The binder covers a largely helical surface of a bacterial M22 peptidase (glycoprotease), where an arginine-rich stretch lies beside a patch of leucine, isoleucine, valine and threonine side chains. It is an 88-residue minibinder that meets this surface with its third and fourth helices.

Target sequence: MSPANMKILALDTSTSSGSVALMEGPILTAEWTLQSARTHNRRLLRTIDDLLRQTGRELAEMDGFAVSTGPGSFTGIRIGLTSMKTLAWVLGKPFAGIPTLDALAAPFRFSRLPVCAMLDARKKEVYCALYRADESNRICRPGPYRAIAPERIVDMIEEPTIFCGDGWLLYRRTLMEKLGRLAVEAPASQHVVRAGAVAELAARKFSAGMADDPVTAVPIYVRPSEAEINYPHLGQPSKSPADIDPDRCF

Starting binder sequence: MKEEIKKYVEEAKKELSKRPNPKKLIKIMKKVIKKYPEDKEEIVDAFSDVFEDLAETLEEKELSEEQEKEFLEAIAEYLKLRSKYLGK

All structures and effects here come from computational prediction, and none is confirmed by experiment. Each mutant adds one edit to the working design, meaning the best design so far, and is compared with it.

## Asp49 to Trp

Problem: Binder Asp49, in helix 3, forms a salt bridge with target Arg46. What happens when it becomes Trp?

Solution: The edit is predicted to be neutral and is not kept. Trp rests against target Arg46, so contact between the ring and the arginine may make up for the lost salt bridge.

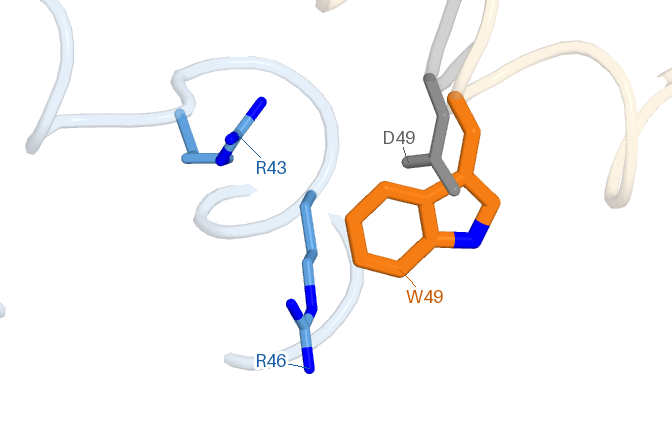
Binder Asp49 to Trp, with the old side chain in gray, the new one in orange, and target Arg43 and Arg46 in blue. Each close-up shows one of several predicted models, with close polar atoms joined by dashes; the description keeps to bonds found in a majority of the models.

## Ala76 to Gly

Problem: Binder Ala76, in helix 4, sits against target Thr86. How does Gly fare here?

Solution: This mutant is expected to be a weaker binder, so Ala stays. Gly only grazes target Thr82 and Thr86, and the contacts of binder Glu59 with target Arg42 and binder Lys80 with target Trp89 are lost. Removing the methyl group probably loosens both the fit and the helix.

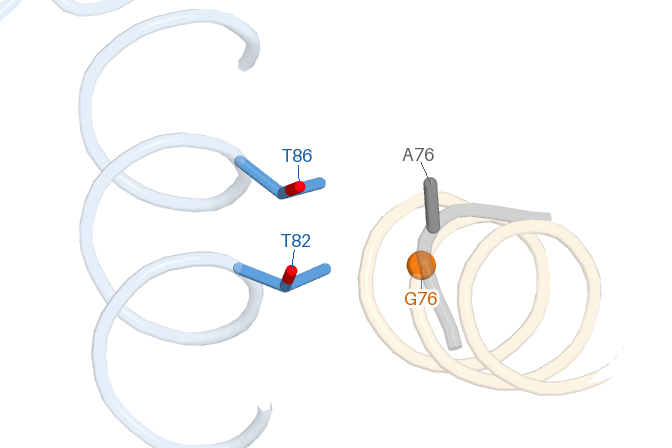
Binder Ala76 to Gly, beside target Thr82 and Thr86.

## Glu59 to Phe

Problem: Binder Glu59, in helix 3, hydrogen-bonds to target Thr39, forms a salt bridge with target Arg42 and lies against target Thr75 and Ile79. What does Phe do in its place?

Solution: The result is a large predicted loss, and the edit is dropped. The mutant cannot be placed reliably on the target, so its contacts are unknown. A bulky ring plausibly crowds the site while supplying neither polar interaction.

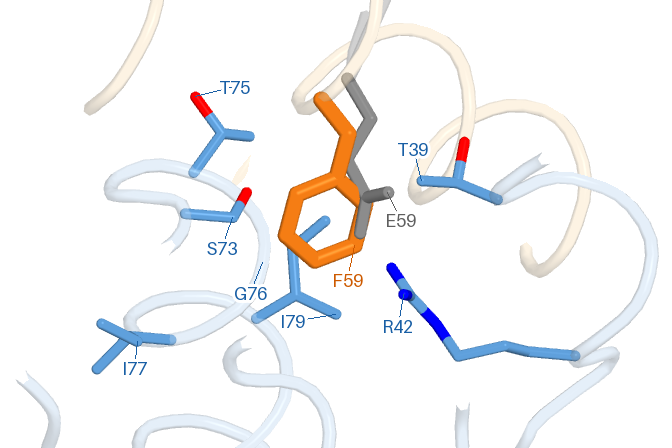
Binder Glu59 to Phe, overlaid on the working design's pose, with target residues including Thr39, Arg42, Thr75 and Ile79.

## Arg82 to Lys

Problem: Binder Arg82, in helix 4, makes a salt bridge with target Asp49. What follows from exchanging it for Lys?

Solution: The mutant is predicted to bind better and becomes the working design. Lys keeps the salt bridge and adds contact with target Leu59, although binder Leu79 loses touch with target Leu45. The slimmer side chain may fit more easily beside the leucine while offering the same charge.

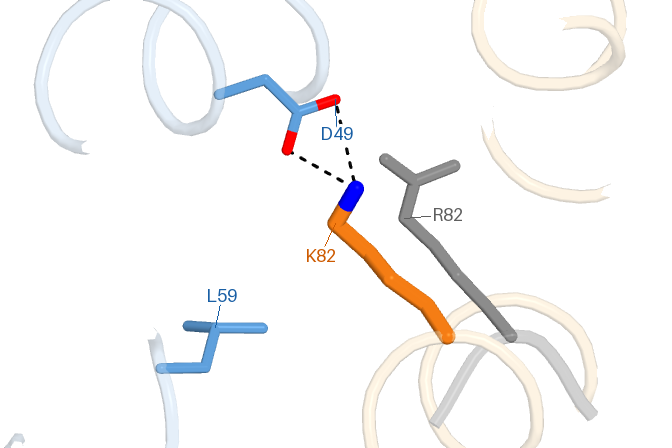
Binder Arg82 to Lys, with target Asp49 and Leu59.

## Ser48 to Lys

Problem: In the working design, binder Ser48 of helix 3 makes only glancing contact with target Leu45, Arg46 and Asp49. What is the effect of Lys?

Solution: The edit is predicted to be strongly deleterious, and Ser remains. No dependable arrangement of the complex emerges. One possible reason is that a long, positive side chain sits badly next to target Arg46, despite the nearby aspartate.

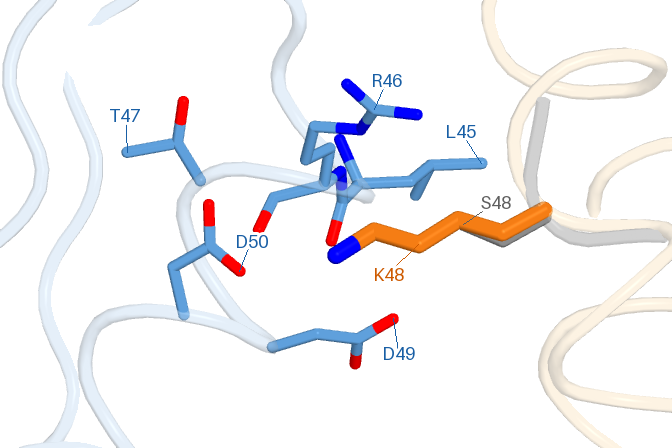
Binder Ser48 to Lys, overlaid on the working design's pose, with target residues including Leu45, Arg46 and Asp49.

## Ser83 to Ala

Problem: Binder Ser83, in helix 4, lightly brushes target Leu59, Leu87, Val90 and Leu91. How does Ala compare?

Solution: Ala brings a predicted gain and joins Lys82 in the working design. It settles against target Leu91. These neighbours are all hydrophobic, so they probably favor a methyl group over a hydroxyl that needs a hydrogen-bond partner. Alanine's preference for helices may also help.

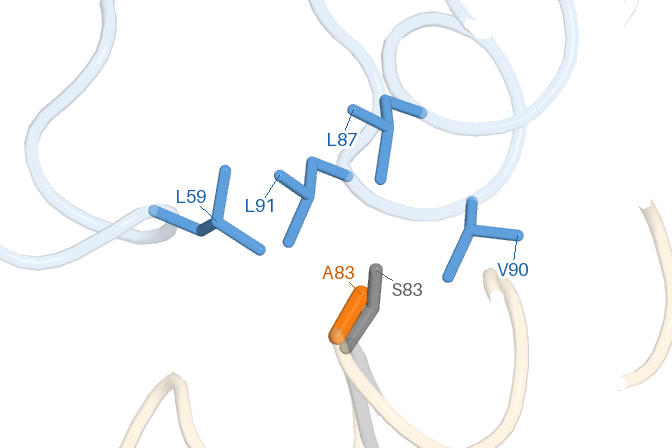
Binder Ser83 to Ala, among target Leu59, Leu87, Val90 and Leu91.

## Lys88 to His

Problem: Binder Lys88 ends the chain in a loop and has no lasting contact with the target. What changes with His?

Solution: Predicted binding is about the same, and Lys is retained. His finds no steady partner either, which likely explains the result. Elsewhere, a hydrogen bond appears between binder Glu68 and target Thr75, without evident benefit.

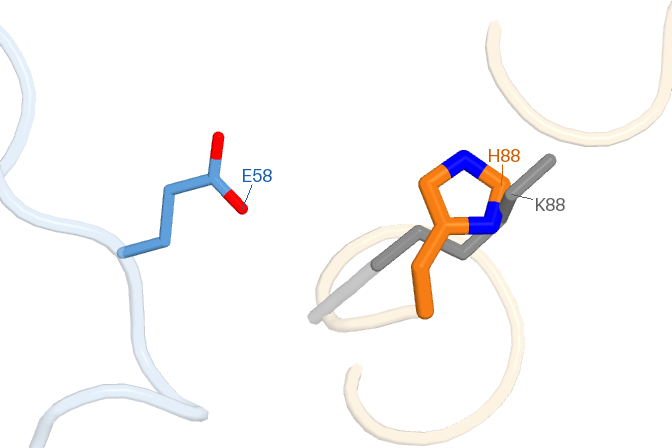
Binder Lys88 to His, shown with target Glu58.

## Leu58 to Lys

Problem: Binder Leu58, in helix 3, nestles against target Thr75 and Ile79. How does the design respond to Lys?

Solution: It is expected to be a far weaker binder, so the edit is discarded. Lys still reaches target Thr75 but gives up Ile79. Binder Glu56 also parts from target His40, and binder Glu59 from target Thr39. A charge in this hydrophobic contact seems to unsettle the surrounding stretch of helix 3.

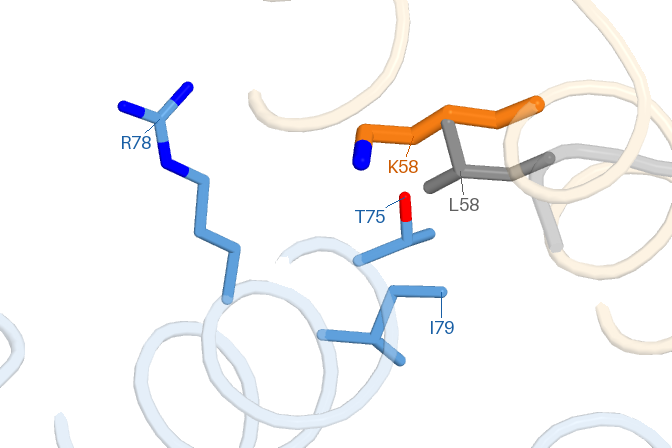
Binder Leu58 to Lys, near target Thr75, Arg78 and Ile79.

## Asp53 to Pro

Problem: Binder Asp53, within helix 3, forms a salt bridge with target Arg43. What comes of placing Pro here?

Solution: The mutant is predicted to bind much worse and is set aside. Pro makes no stable target contact, and binder Glu56 loses its own bridge to target Arg43. Proline lacks the backbone NH that a helix uses for hydrogen bonding, so distortion is a likely cause, though it cannot be separated from the loss of charge.

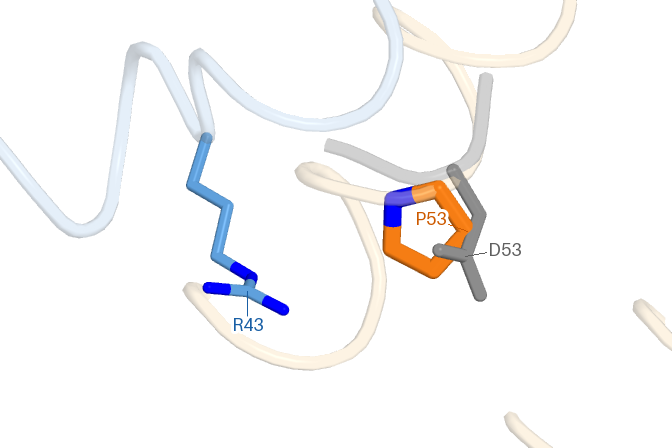
Binder Asp53 to Pro, with target Arg43.

## Glu59 to Ala

Problem: Binder Glu59 now touches target Thr39 and Ile79 and pairs with target Arg42. What happens with Ala?

Solution: This edit is predicted to be deleterious, so Glu stays. Ala scarcely reaches target Thr75 and Ile79. Binder Glu56 loses its bridge to target Arg43, while binder Glu68 gains a hydrogen bond to target Thr75. Since both Ala and Phe fall short, the site appears to favor glutamate's combination of reach and negative charge.

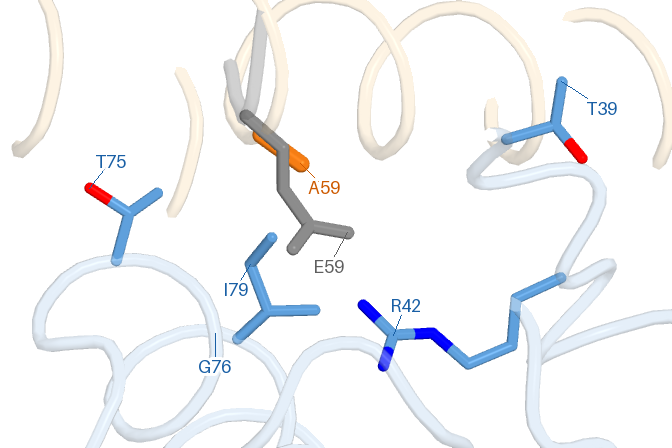
Binder Glu59 to Ala, with target Thr39, Arg42, Thr75, Gly76 and Ile79.

## Lys88 to Ile

Problem: Binder Lys88 still has no steady partner on the target. How does Ile fare at the chain's end?

Solution: The outcome is a predicted loss, and the working design is unchanged. Ile makes only faint contact with target Glu58. The contacts do not explain why it fares worse when His is tolerated.

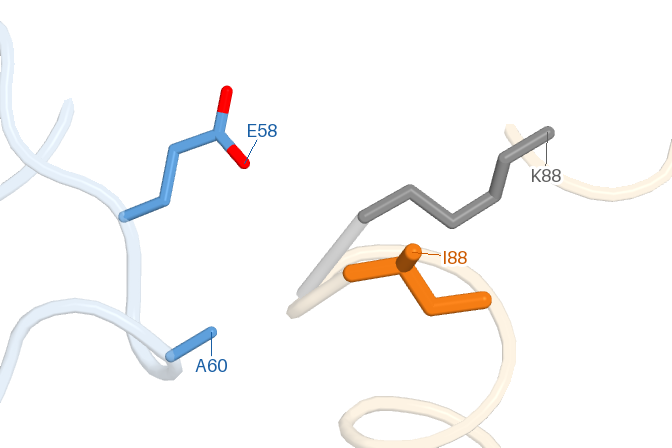
Binder Lys88 to Ile, shown with target Glu58 and Ala60.

## Glu56 to Lys

Problem: Binder Glu56, in helix 3, leans on target His40 and forms a salt bridge with target Arg43. What does reversing its charge with Lys do?

Solution: The reversal is predicted to be neutral and is not carried forward. Lys keeps the contact with target His40 but loses the bridge. That bridge may be dispensable because binder Asp53 also pairs with target Arg43.

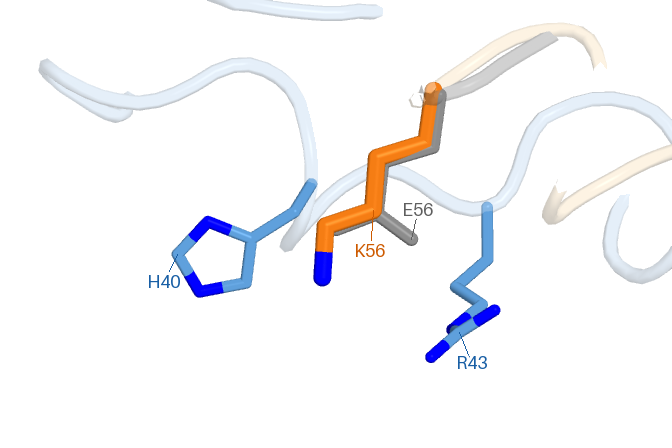
Binder Glu56 to Lys, beside target His40 and Arg43.

## Glu52 to Gln

Problem: Binder Glu52, in helix 3, lies against target Arg43 and Leu45 and hydrogen-bonds to the backbone of target Leu44, Leu45 and Arg46. How does Gln compare?

Solution: The mutant is expected to bind about equally well and is not adopted. Gln still touches target Arg43 and bonds to the backbone of target Leu45 and Arg46. Binder Glu68 gains a hydrogen bond to target Thr75, and binder Asp45 no longer sits close to the like charge of target Asp49. The amide apparently preserves enough hydrogen bonding, perhaps helped by these other shifts.

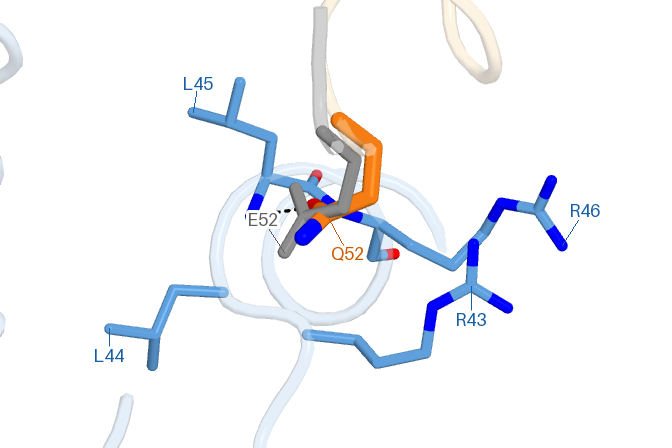
Binder Glu52 to Gln, with target Arg43, Leu44, Leu45 and Arg46.

## Glu52 to Asp

Problem: Binder Glu52 thus keeps its bonds to the backbone of target Leu44, Leu45 and Arg46. What is the effect of Asp, one carbon shorter?

Solution: The edit is predicted to be beneficial and enters the working design. Asp retains those bonds and the contacts with target Arg43 and Leu45. Binder Asp45 gains a backbone hydrogen bond with target Arg46 and a salt bridge with target Arg53, while binder Ser48 meets target Leu45. The shorter side chain may draw this part of helix 3 closer to the target.

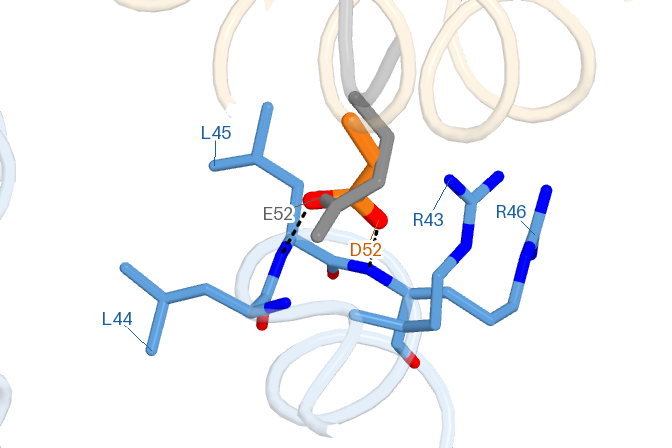
Binder Glu52 to Asp, with target Arg43, Leu44, Leu45 and Arg46.

## Asp49 to Gln

Problem: Binder Asp49 now has a backbone hydrogen bond with target Arg43 as well as its bridge to target Arg46. What happens with Gln?

Solution: Little change in binding is predicted, and Asp stays. Gln keeps the hydrogen bond but not the bridge. Binder Asp45 also loses its links to target Arg46, and binder Ser48 its contact with target Leu45. Together with the Trp mutant, this suggests that the position does not require a charge.

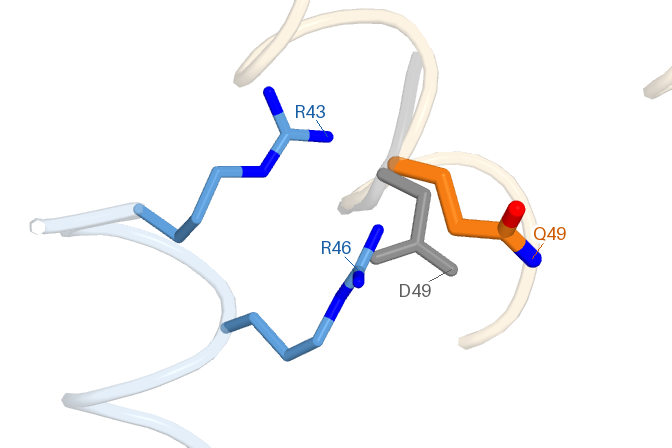
Binder Asp49 to Gln, beside target Arg43 and Arg46.

## Ser48 to Ile

Problem: Binder Ser48 now rests against target Leu45 and Arg46 and hydrogen-bonds to target Asp49. What does Ile do here?

Solution: Ile is predicted to be neutral and is not taken up. It touches all three residues, without the hydrogen bond. Binder Leu72 and Leu79 gain contact with target Thr82 and Leu45 respectively, while binder Asp45 loses its links to target Arg46. These changes may cancel out. The trouble with Lys, seen in an earlier design, may therefore lie in its charge or length.

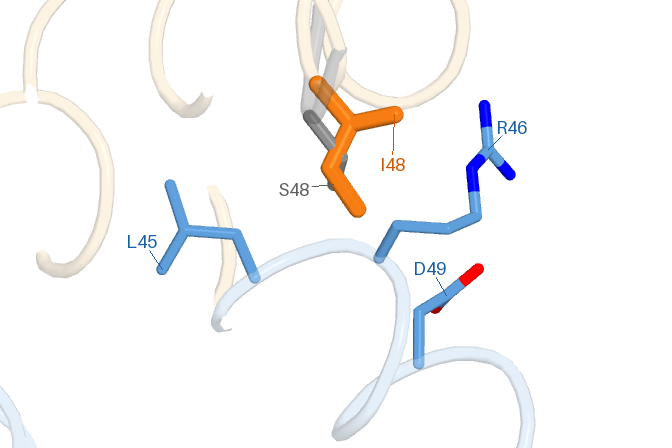
Binder Ser48 to Ile, near target Leu45, Arg46 and Asp49.

## Tyr78 to His

Problem: Binder Tyr78, in helix 4, sits against target Leu45. How does His fare?

Solution: The mutant is expected to be a comparable binder, so Tyr remains. His hardly reaches target Leu45, but binder Leu79 now contacts that residue and binder Leu72 meets target Thr82. These leucines may compensate for the smaller ring.

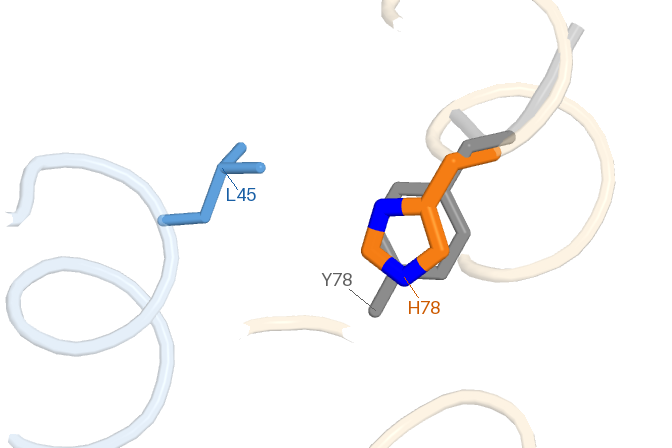
Binder Tyr78 to His, with target Leu45.

## The resulting design

The best design overall carries Glu52 to Asp, Arg82 to Lys and Ser83 to Ala. It is predicted to bind far better than the starting binder, and its interface is modelled with confidence.

Final binder sequence: MKEEIKKYVEEAKKELSKRPNPKKLIKIMKKVIKKYPEDKEEIVDAFSDVFDDLAETLEEKELSEEQEKEFLEAIAEYLKLKAKYLGK

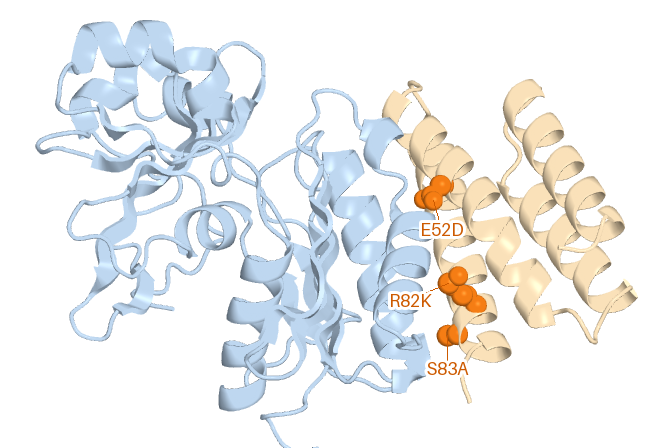
The whole final complex, with the target in pale blue, the binder in pale orange and the side chains that differ from the start as orange spheres.

On binder helix 3, the predictions favor a short acid at position 52 to bond with the backbone of target Leu44 through Arg46, hydrophobic Leu58 against target Thr75 and Ile79, and Glu59 reaching target Arg42. Binder Asp53 pairs with target Arg43, though the value of its charge alone is untested. On helix 4, they favor Ala76 against target Thr86, Ala83 against target Val90 and Leu91, and Lys82 spanning target Asp49 and Leu59.

Binder positions 49, 56 and 78 tolerate the replacements tried, so not every modelled salt bridge or contact is essential. The predictions argue against Lys at binder position 48 or 58, Pro at 53, Phe or Ala at 59, Gly at 76 and, for unclear reasons, Ile at 88. Overall, they favor intact helices, acids of suitable length along the target's arginine-rich stretch, and snug nonpolar side chains on its hydrophobic patch.